Fitting a helical minibinder to a SAM domain-containing protein from Onchocercidae

The chemical problem at this site was how to cover a long, greasy stretch of helices without stranding the polar and charged groups scattered along it. The target was a SAM domain-containing protein from Onchocercidae, and the binder had 71 residues.

Target sequence: MEVNSLTELLSRLKLEKYIEIFENENIDLNLFLELNDADLTEIGIKAFGPRKKMLNVIQQYRTDGTLILCTNDVKPVPSPYIKETGQSESHSHQVTNELMECQQRLAECQQELKQARSLLNEHRSTLNSISEACRHSRKIAYAMLQEIRQANGVSSTLEKDILAVIKNIDNILMRMLELPQQ

Starting binder: NDLADIFDRIMTALMTIIKKSKNIKIRISALKLLKELMDIALKFGGKIDKKKLKKIKKEAEKLVEEFKKEQ

In silico complex, binder last:
């Protein structure tokens, strides 16, 4: 079964919600196959994913003259490259190479993640040490505040300065809780 | 650097306390706190001027010793 209308093509691509846009612009299948990215954007196809799907179909048609999703009688049973052509050795070799490259990239990414996780653990240990030191400093500052409040003739400026020190130590402690893990 | 700004504000306030407090106990405590916070700031690394911190610490110690002699 061949696809002879834009409505049927968009339905098979699960892009039915864009059918009205093309109908309003009087764009048939032949004209659709001539559109570029700017054209699709101008008529209202602003979502990147649907637009890319349309462009891929258009580009495939320009490359080999086929609409890969042209038939509703095509069962997904045929594997496109393993069962259909005498080129299976060349395509199988190319697919195997691409799989090996993908597997290598995955392994490299996994190793990078493992290394990042190790650095994160070291960072966490350092932050814990700093947090304890900050808590000790806070106790000293609070003791200073209590001493000042017990003394006669205490300047409001001195009390204000000590309160600011305590507040800023608390800011450091809060920042350490919010630091991103690396 | 926001953390460097926070430490600068703390150091400034502590130097003010050391210079203006009439209470020797408070001056000594502020010096101890300054020393501990400088050590913490150095552990964060980065943009804290170690020469400036060392100079501030030395100045603060001198002021505390002068106050002790005046008593």
């Amino acid at each position: 079964m061949e696809v002879n209308s834009l409505t049927e093509l968009l339905s098979r691509l699960k892009l039915e919600k864009y059918i009205e846009i093309f109908e309003n612009e009087n764009i048939d299948l032949n004209l659709f196959l001539e559109l570029n990215d700017a054209d699709l954007t101008e008529i209202g196809i602003k979502a990147f994913g649907p637009r890319k799907k349309m462009l891929n179909v258009i580009q495939q048609y320009r490359t080999d003259g086929t609409l890969i999703l042209c038939t509703n009688d095509v069962k997904p049973v045929p594997s496109p490259y393993i069962k259909e052509t005498g080129q299976s050795e060349s395509h199988s070799h190319q697919v195997t190479n691409e799989l090996m490259e993908c597997q290598q990239r995955l392994a490299e990414c996994q190793q990078e993640l493992k290394q990042a996780r190790s650095l994160l653990n070291e960072h966490r240990s350092t932050l814990n040490s700093i947090s304890e030191a900050c808590r000790h400093s806070r106790k000293i500052a609070y003791a200073m505040l209590q001493e000042i409040r017990q003394a006669n003739g205490v300047s409001s400026t001195l009390e204000k300065d000590i309160l600011a020190v305590i507040k800023n130590i608390d800011n450091i402690l809060m920042r350490m809780l919010e630091l991103p893990q690396q | 650097n926001d953390l460097a700004d926070i430490f600068d504000r703390i150091m400034t306030a502590l130097m003010t306390i050391i210079k203006k407090s009439k209470n020797i106990k408070i001056r000594i405590s502020a010096l101890k706190l300054l020393k501990e916070l400088m050590d913490i700031a150095l552990k964060f690394g980065g943009k804290i001027d170690k020469k400036k911190l060392k100079k501030i610490k030395k100045e603060a110690e001198k002021l505390v010793e002068e106050f002790k002699k005046e008593q």

The binder's first helix lay along the target from L158 to R175, while its second ran mainly from I130 to I148. Every substitution below was in the binder, and each variant was compared with the baseline, the best design up to then. All structures and binding effects were computed, not measured, and may be mistaken.

1. With I26F and I40V, computed binding went down. In the binder's second helix, I26 had rested against target M144, E147 and I148, and I40 against A133 and C134. The variant could not be placed reliably, so its contacts were unknown. The ring may have crowded one patch, or valine underfilled the other. The starting design remained the baseline.

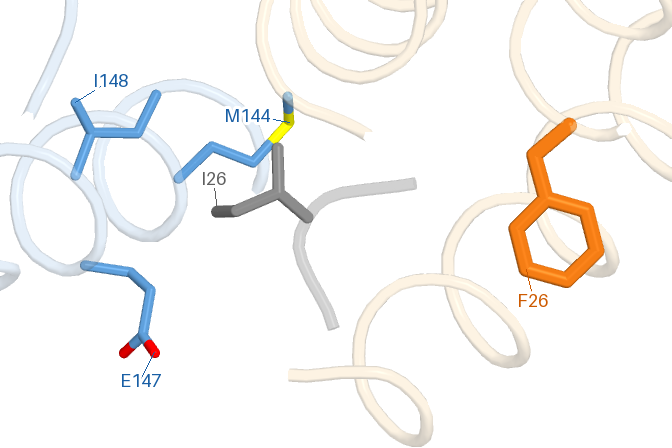
I26F overlaid on the earlier pose near target M144, E147 and I148, with the old side chain gray, the new one orange and target residues blue. Each close-up shows one of several predicted models, with close polar atoms joined by dashes; the description keeps to bonds found in a majority of the models.

2. E36Q improved the modelled interface. In the second helix, E36 had hydrogen-bonded to target H136 and S137, whereas glutamine bonded only to S137. The contacts alone did not explain the gain, though a neutral amide may be easier to bury than a carboxylate. Q36 was carried forward.

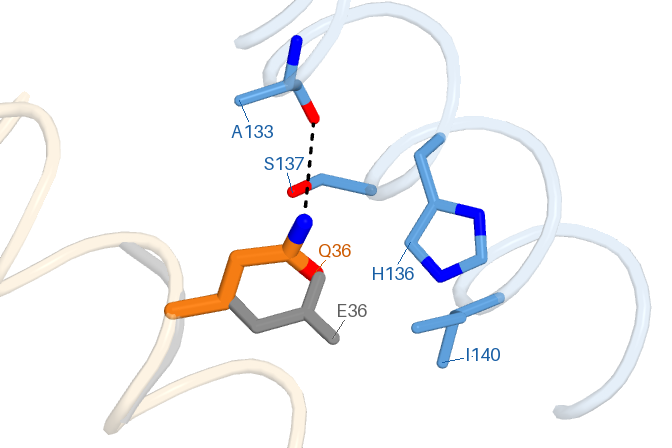
E36Q with target A133, H136, S137 and I140.

3. The combination of F7Q, L14Y and K43L was predicted to bind much worse and was dropped. Binder F7 had covered target I172, L14 had met V165, and K43 had reached I130. No dependable pose emerged. Putting an amide and a bulky phenol on the first helix's greasy face was a plausible cause, but no substitution was tested alone.

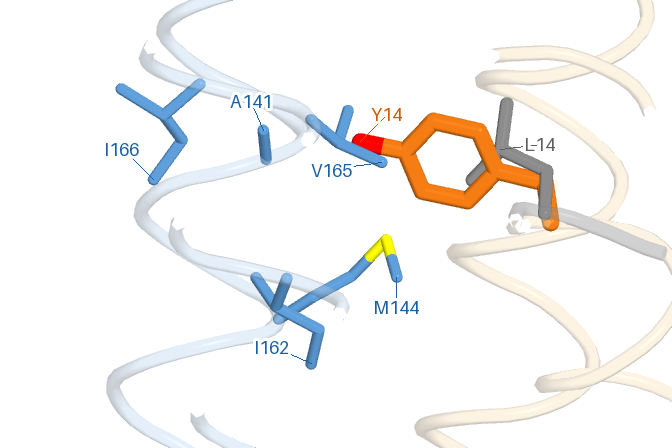
L14Y overlaid on the earlier pose among target A141, M144, I162, V165 and I166.

4. R9M with A30V sent computed binding sharply down, leaving the baseline in place. Binder R9 had only grazed target N168, as A30 had M144, and the variant's placement was uncertain. Such light contacts explained little, although a branched valine might have lacked room where alanine fitted.

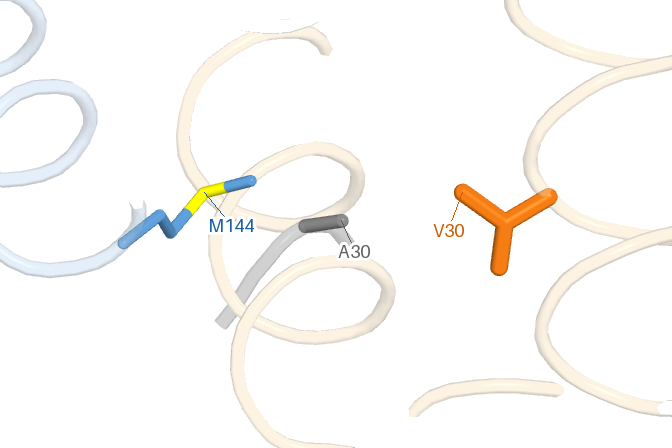
A30V overlaid on the earlier pose beside target M144.

5. After I6L and L37M, the modelled interface improved. In the first helix, L6 kept isoleucine's contacts with target N168, N171 and I172. In the second, L37 had merely brushed S137, but the longer, flexible methionine reached I169. That new hydrophobic contact may have helped, as may leucine's greater preference for helices. Both substitutions joined the baseline.

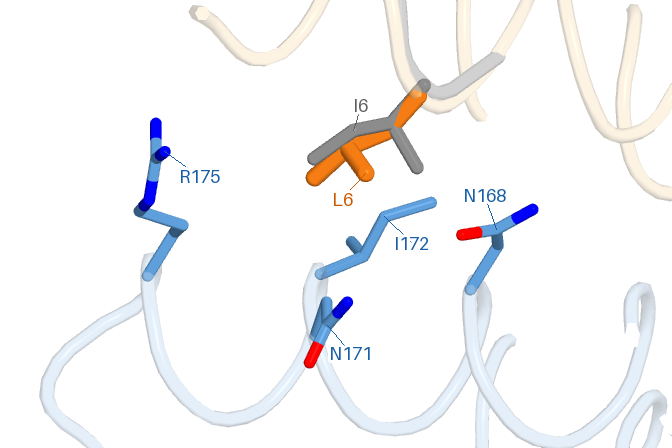
I6L with target N168, N171, I172 and R175.

6. D2L together with I26V was predicted to bind worse. Binder L2 leaned on target R175, which D2 had hardly touched in this baseline, and binder S21 gained contact with L158. The shorter V26 still met M144 and I148 but no longer reached E147. Reduced coverage there, or the loss of an acid near R175, could have been responsible. Neither substitution was kept.

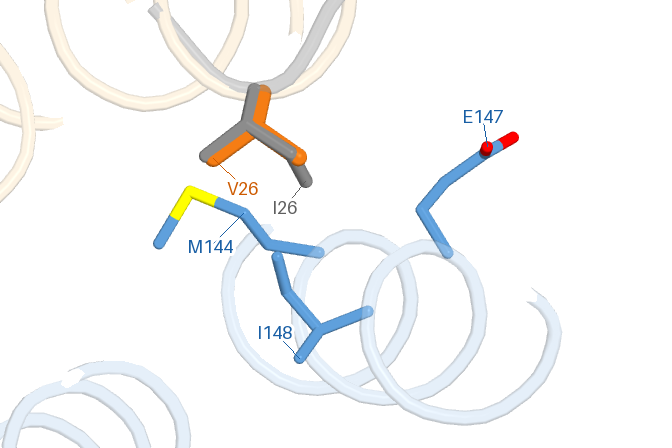
I26V with target M144, E147 and I148.

7. S29D left computed binding essentially unchanged. Like serine, the aspartate sat against target M144, but it also brought a negative charge close to E147. The expected repulsion had no clear net cost, perhaps because water could reach this edge of the interface. The baseline kept S29.

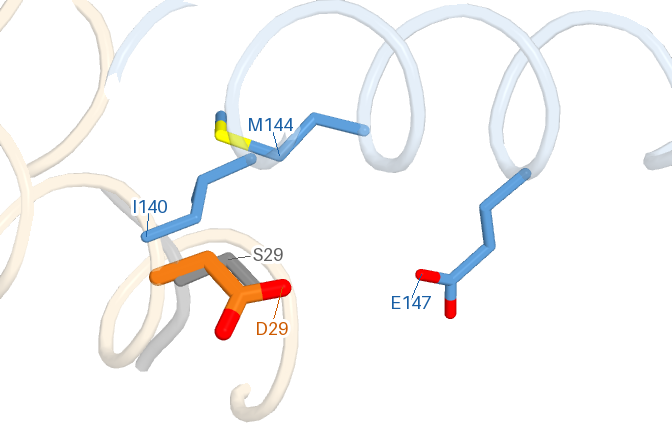
S29D with target I140, M144 and E147.

8. With L3A, I26Y and A30G, the modelled interface deteriorated severely. Binder L3 had lain against target I172 and R175, I26 against M144, E147 and I148, and A30 lightly against M144. The variant had no trustworthy pose and was discarded. Alanine removed hydrophobic surface, tyrosine added bulk, and glycine tends to loosen helices, so any of them could have contributed.

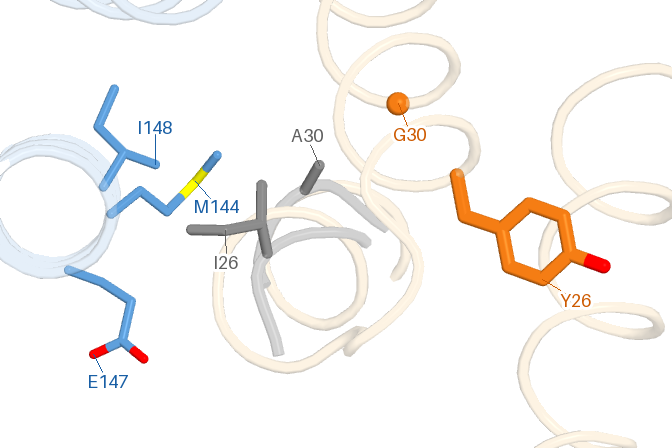
I26Y and A30G overlaid on the earlier pose near target M144, E147 and I148.

9. Computed binding fell steeply with K25R, I26K and Q36S, and the baseline stood. Binder K25 had only skimmed target E147, while I26 covered the M144 and I148 patch and Q36 hydrogen-bonded to H136 and S137 in this model. The new contacts could not be established. Lysine may have put a charge on greasy surface, and serine may have been too short to replace the amide.

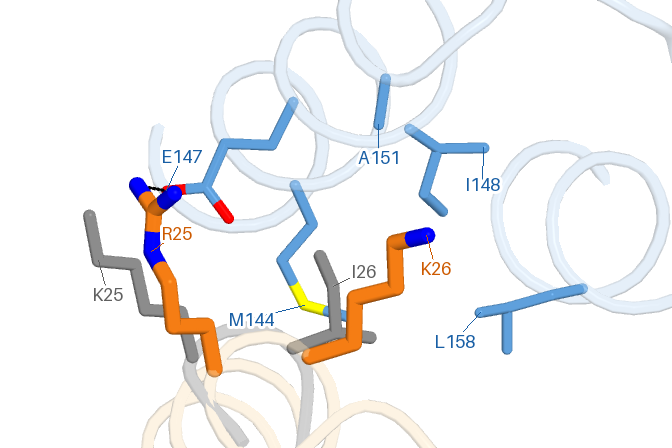
I26K and K25R with target M144, E147, I148, A151 and L158.

10. The variant carrying L3M, K43A and F44L was predicted to bind better. Binder M3 retained leucine's contacts with target I172 and R175. A43 stayed against I130 but gave up lysine's hydrogen bond to S129, and L44 kept I130 while losing phenylalanine's contact with M176. These losses did not account for the gain, though smaller side chains may have let the second helix settle more comfortably. All three were carried forward.

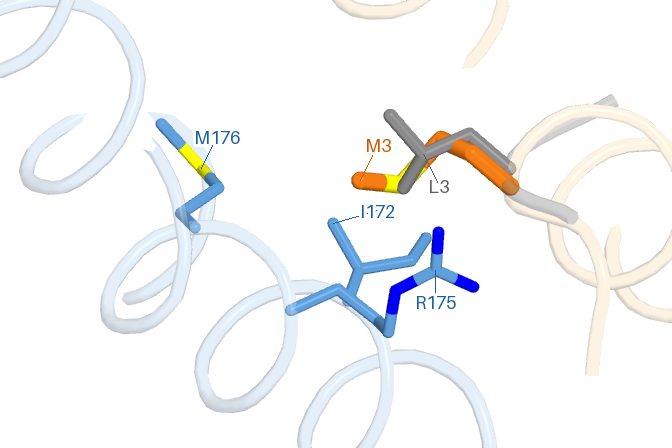
L3M with target I172, R175 and M176.

11. T16N, K32E and I40H together raised computed binding. Binder H40 preserved isoleucine's contacts with target A133 and C134 and added hydrogen bonds to S137 and the A133 backbone. N16, like threonine, only grazed D161, and E32 lost lysine's contact with I140. Elsewhere, binder R9 met N168, I17 reached I162, and K20 formed a salt bridge with D161. Histidine's ability to both pack and hydrogen-bond offered a plausible explanation, but it was never isolated. This variant became the baseline.

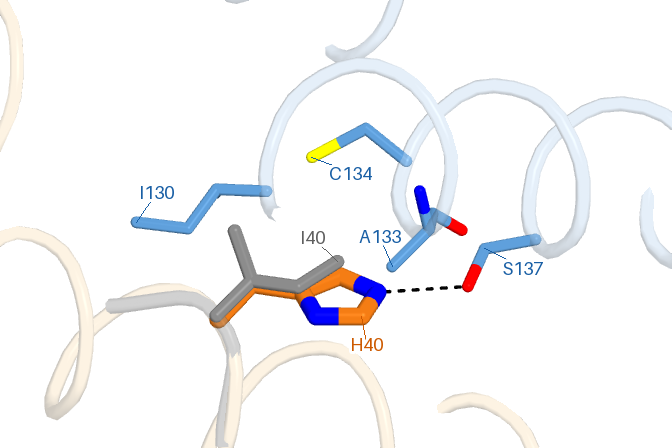
I40H with target I130, A133, C134 and S137.

12. With N1S, I26L and Q36E, computed binding held about level. Binder position 1 stayed clear of the target. L26 kept M144 and I148 while trading E147 for L158, E36 maintained the hydrogen bond to S137, and binder L33 gained I140. Leucine thus seemed an acceptable substitute at 26. The amide's earlier advantage at 36 may have depended on context or been offset here. The baseline was retained.

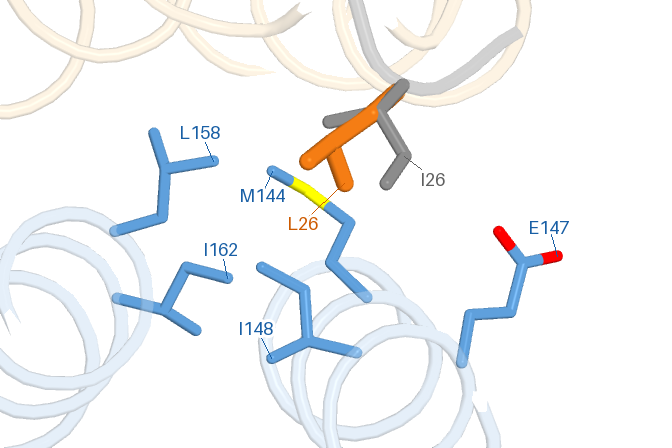
I26L with target M144, E147, I148, L158 and I162.

13. R9N made no real difference to the modelled interface. Asparagine kept this first-helix position against target N168 and added a hydrogen bond, while binder I10 picked up V165 and L33 picked up I140. A hydrogen bond near solvent may simply replace one to water. R9 stayed in the baseline.

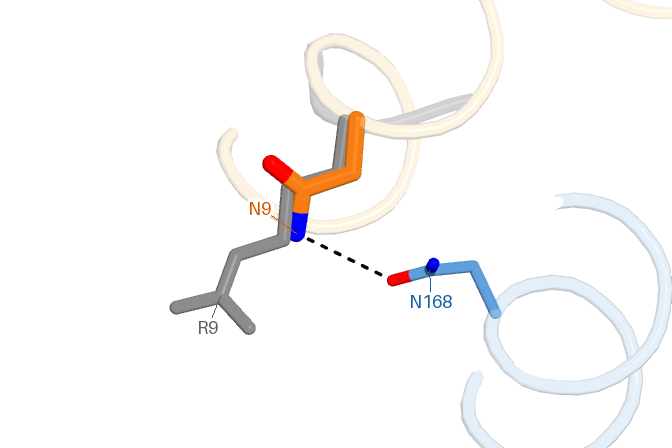
R9N beside target N168.

14. D2S was predicted to bind about as well as the baseline and was not adopted. Here binder D2 had formed a salt bridge with target R175, which serine scarcely reached. The ion pair therefore appeared dispensable, probably because it was exposed at the end of the helix.

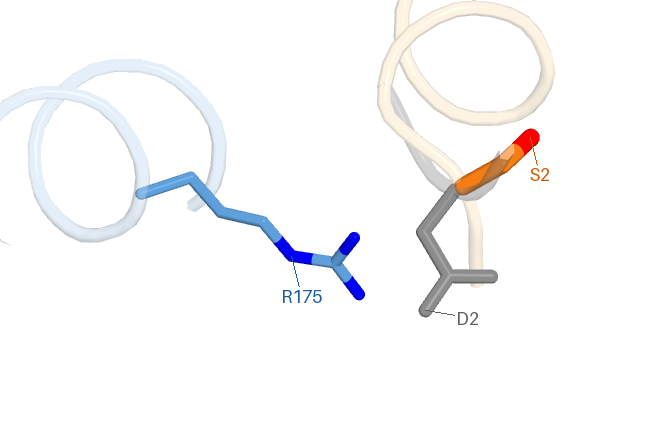
D2S beside target R175.

15. With D2E, K20F and S29A, the modelled interface deteriorated greatly. Binder E2 preserved the salt bridge to target R175, and A29 still touched M144. F20, however, lost lysine's salt bridge to D161 and found no stable partner, while binder H40 lost its hydrogen bond to the A133 backbone. Those losses were the likeliest causes, although blame could not be assigned to one substitution. The variant was set aside.

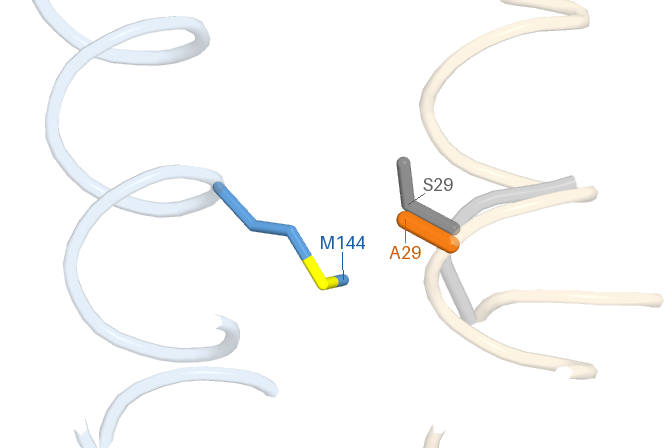
S29A beside target M144.

The best design overall was variant 11, which was predicted to bind far better than the start and had a confidently modelled interface. It carried L3M, I6L, T16N, K32E, E36Q, L37M, I40H, K43A and F44L.

Final binder: NDMADLFDRIMTALMNIIKKSKNIKIRISALELLKQMMDHALALGGKIDKKKLKKIKKEAEKLVEEFKKEQ

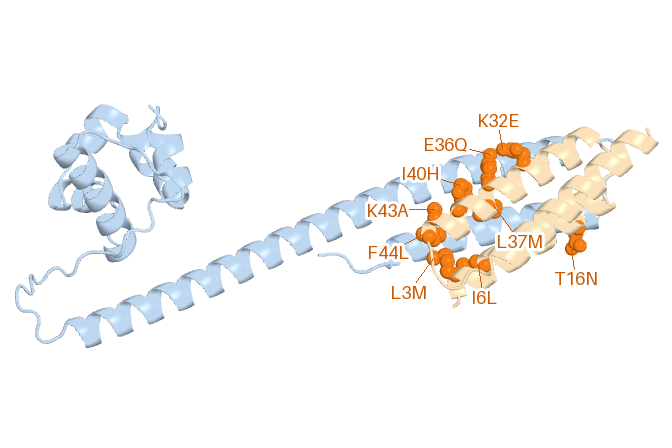
The final complex, with the target pale blue, the binder pale orange and side chains differing from the start as orange spheres.

For this target, the predictions favored a continuous hydrophobic stripe on the binder's first helix: M3, L6, F7, I10, L14 and I17 covered the target from I172 back to L158. On the second helix, they favored isoleucine or leucine at 26 against target M144 and I148, leucine at 33 against A141, methionine at 37 reaching I169, and alanine and leucine at 43 and 44 against I130.

The favored polar residues were Q36 and H40, both hydrogen-bonded to target S137, and K20, paired with target D161. Binder positions 2, 9 and 29 tolerated the single polar substitutions tried.

The predictions argued against aromatic, charged or shorter side chains at 26, replacing A30, making positions 7 and 14 more polar, and swapping K20 for a hydrophobic ring. Each of those came with other substitutions, so they are cautions rather than isolated effects.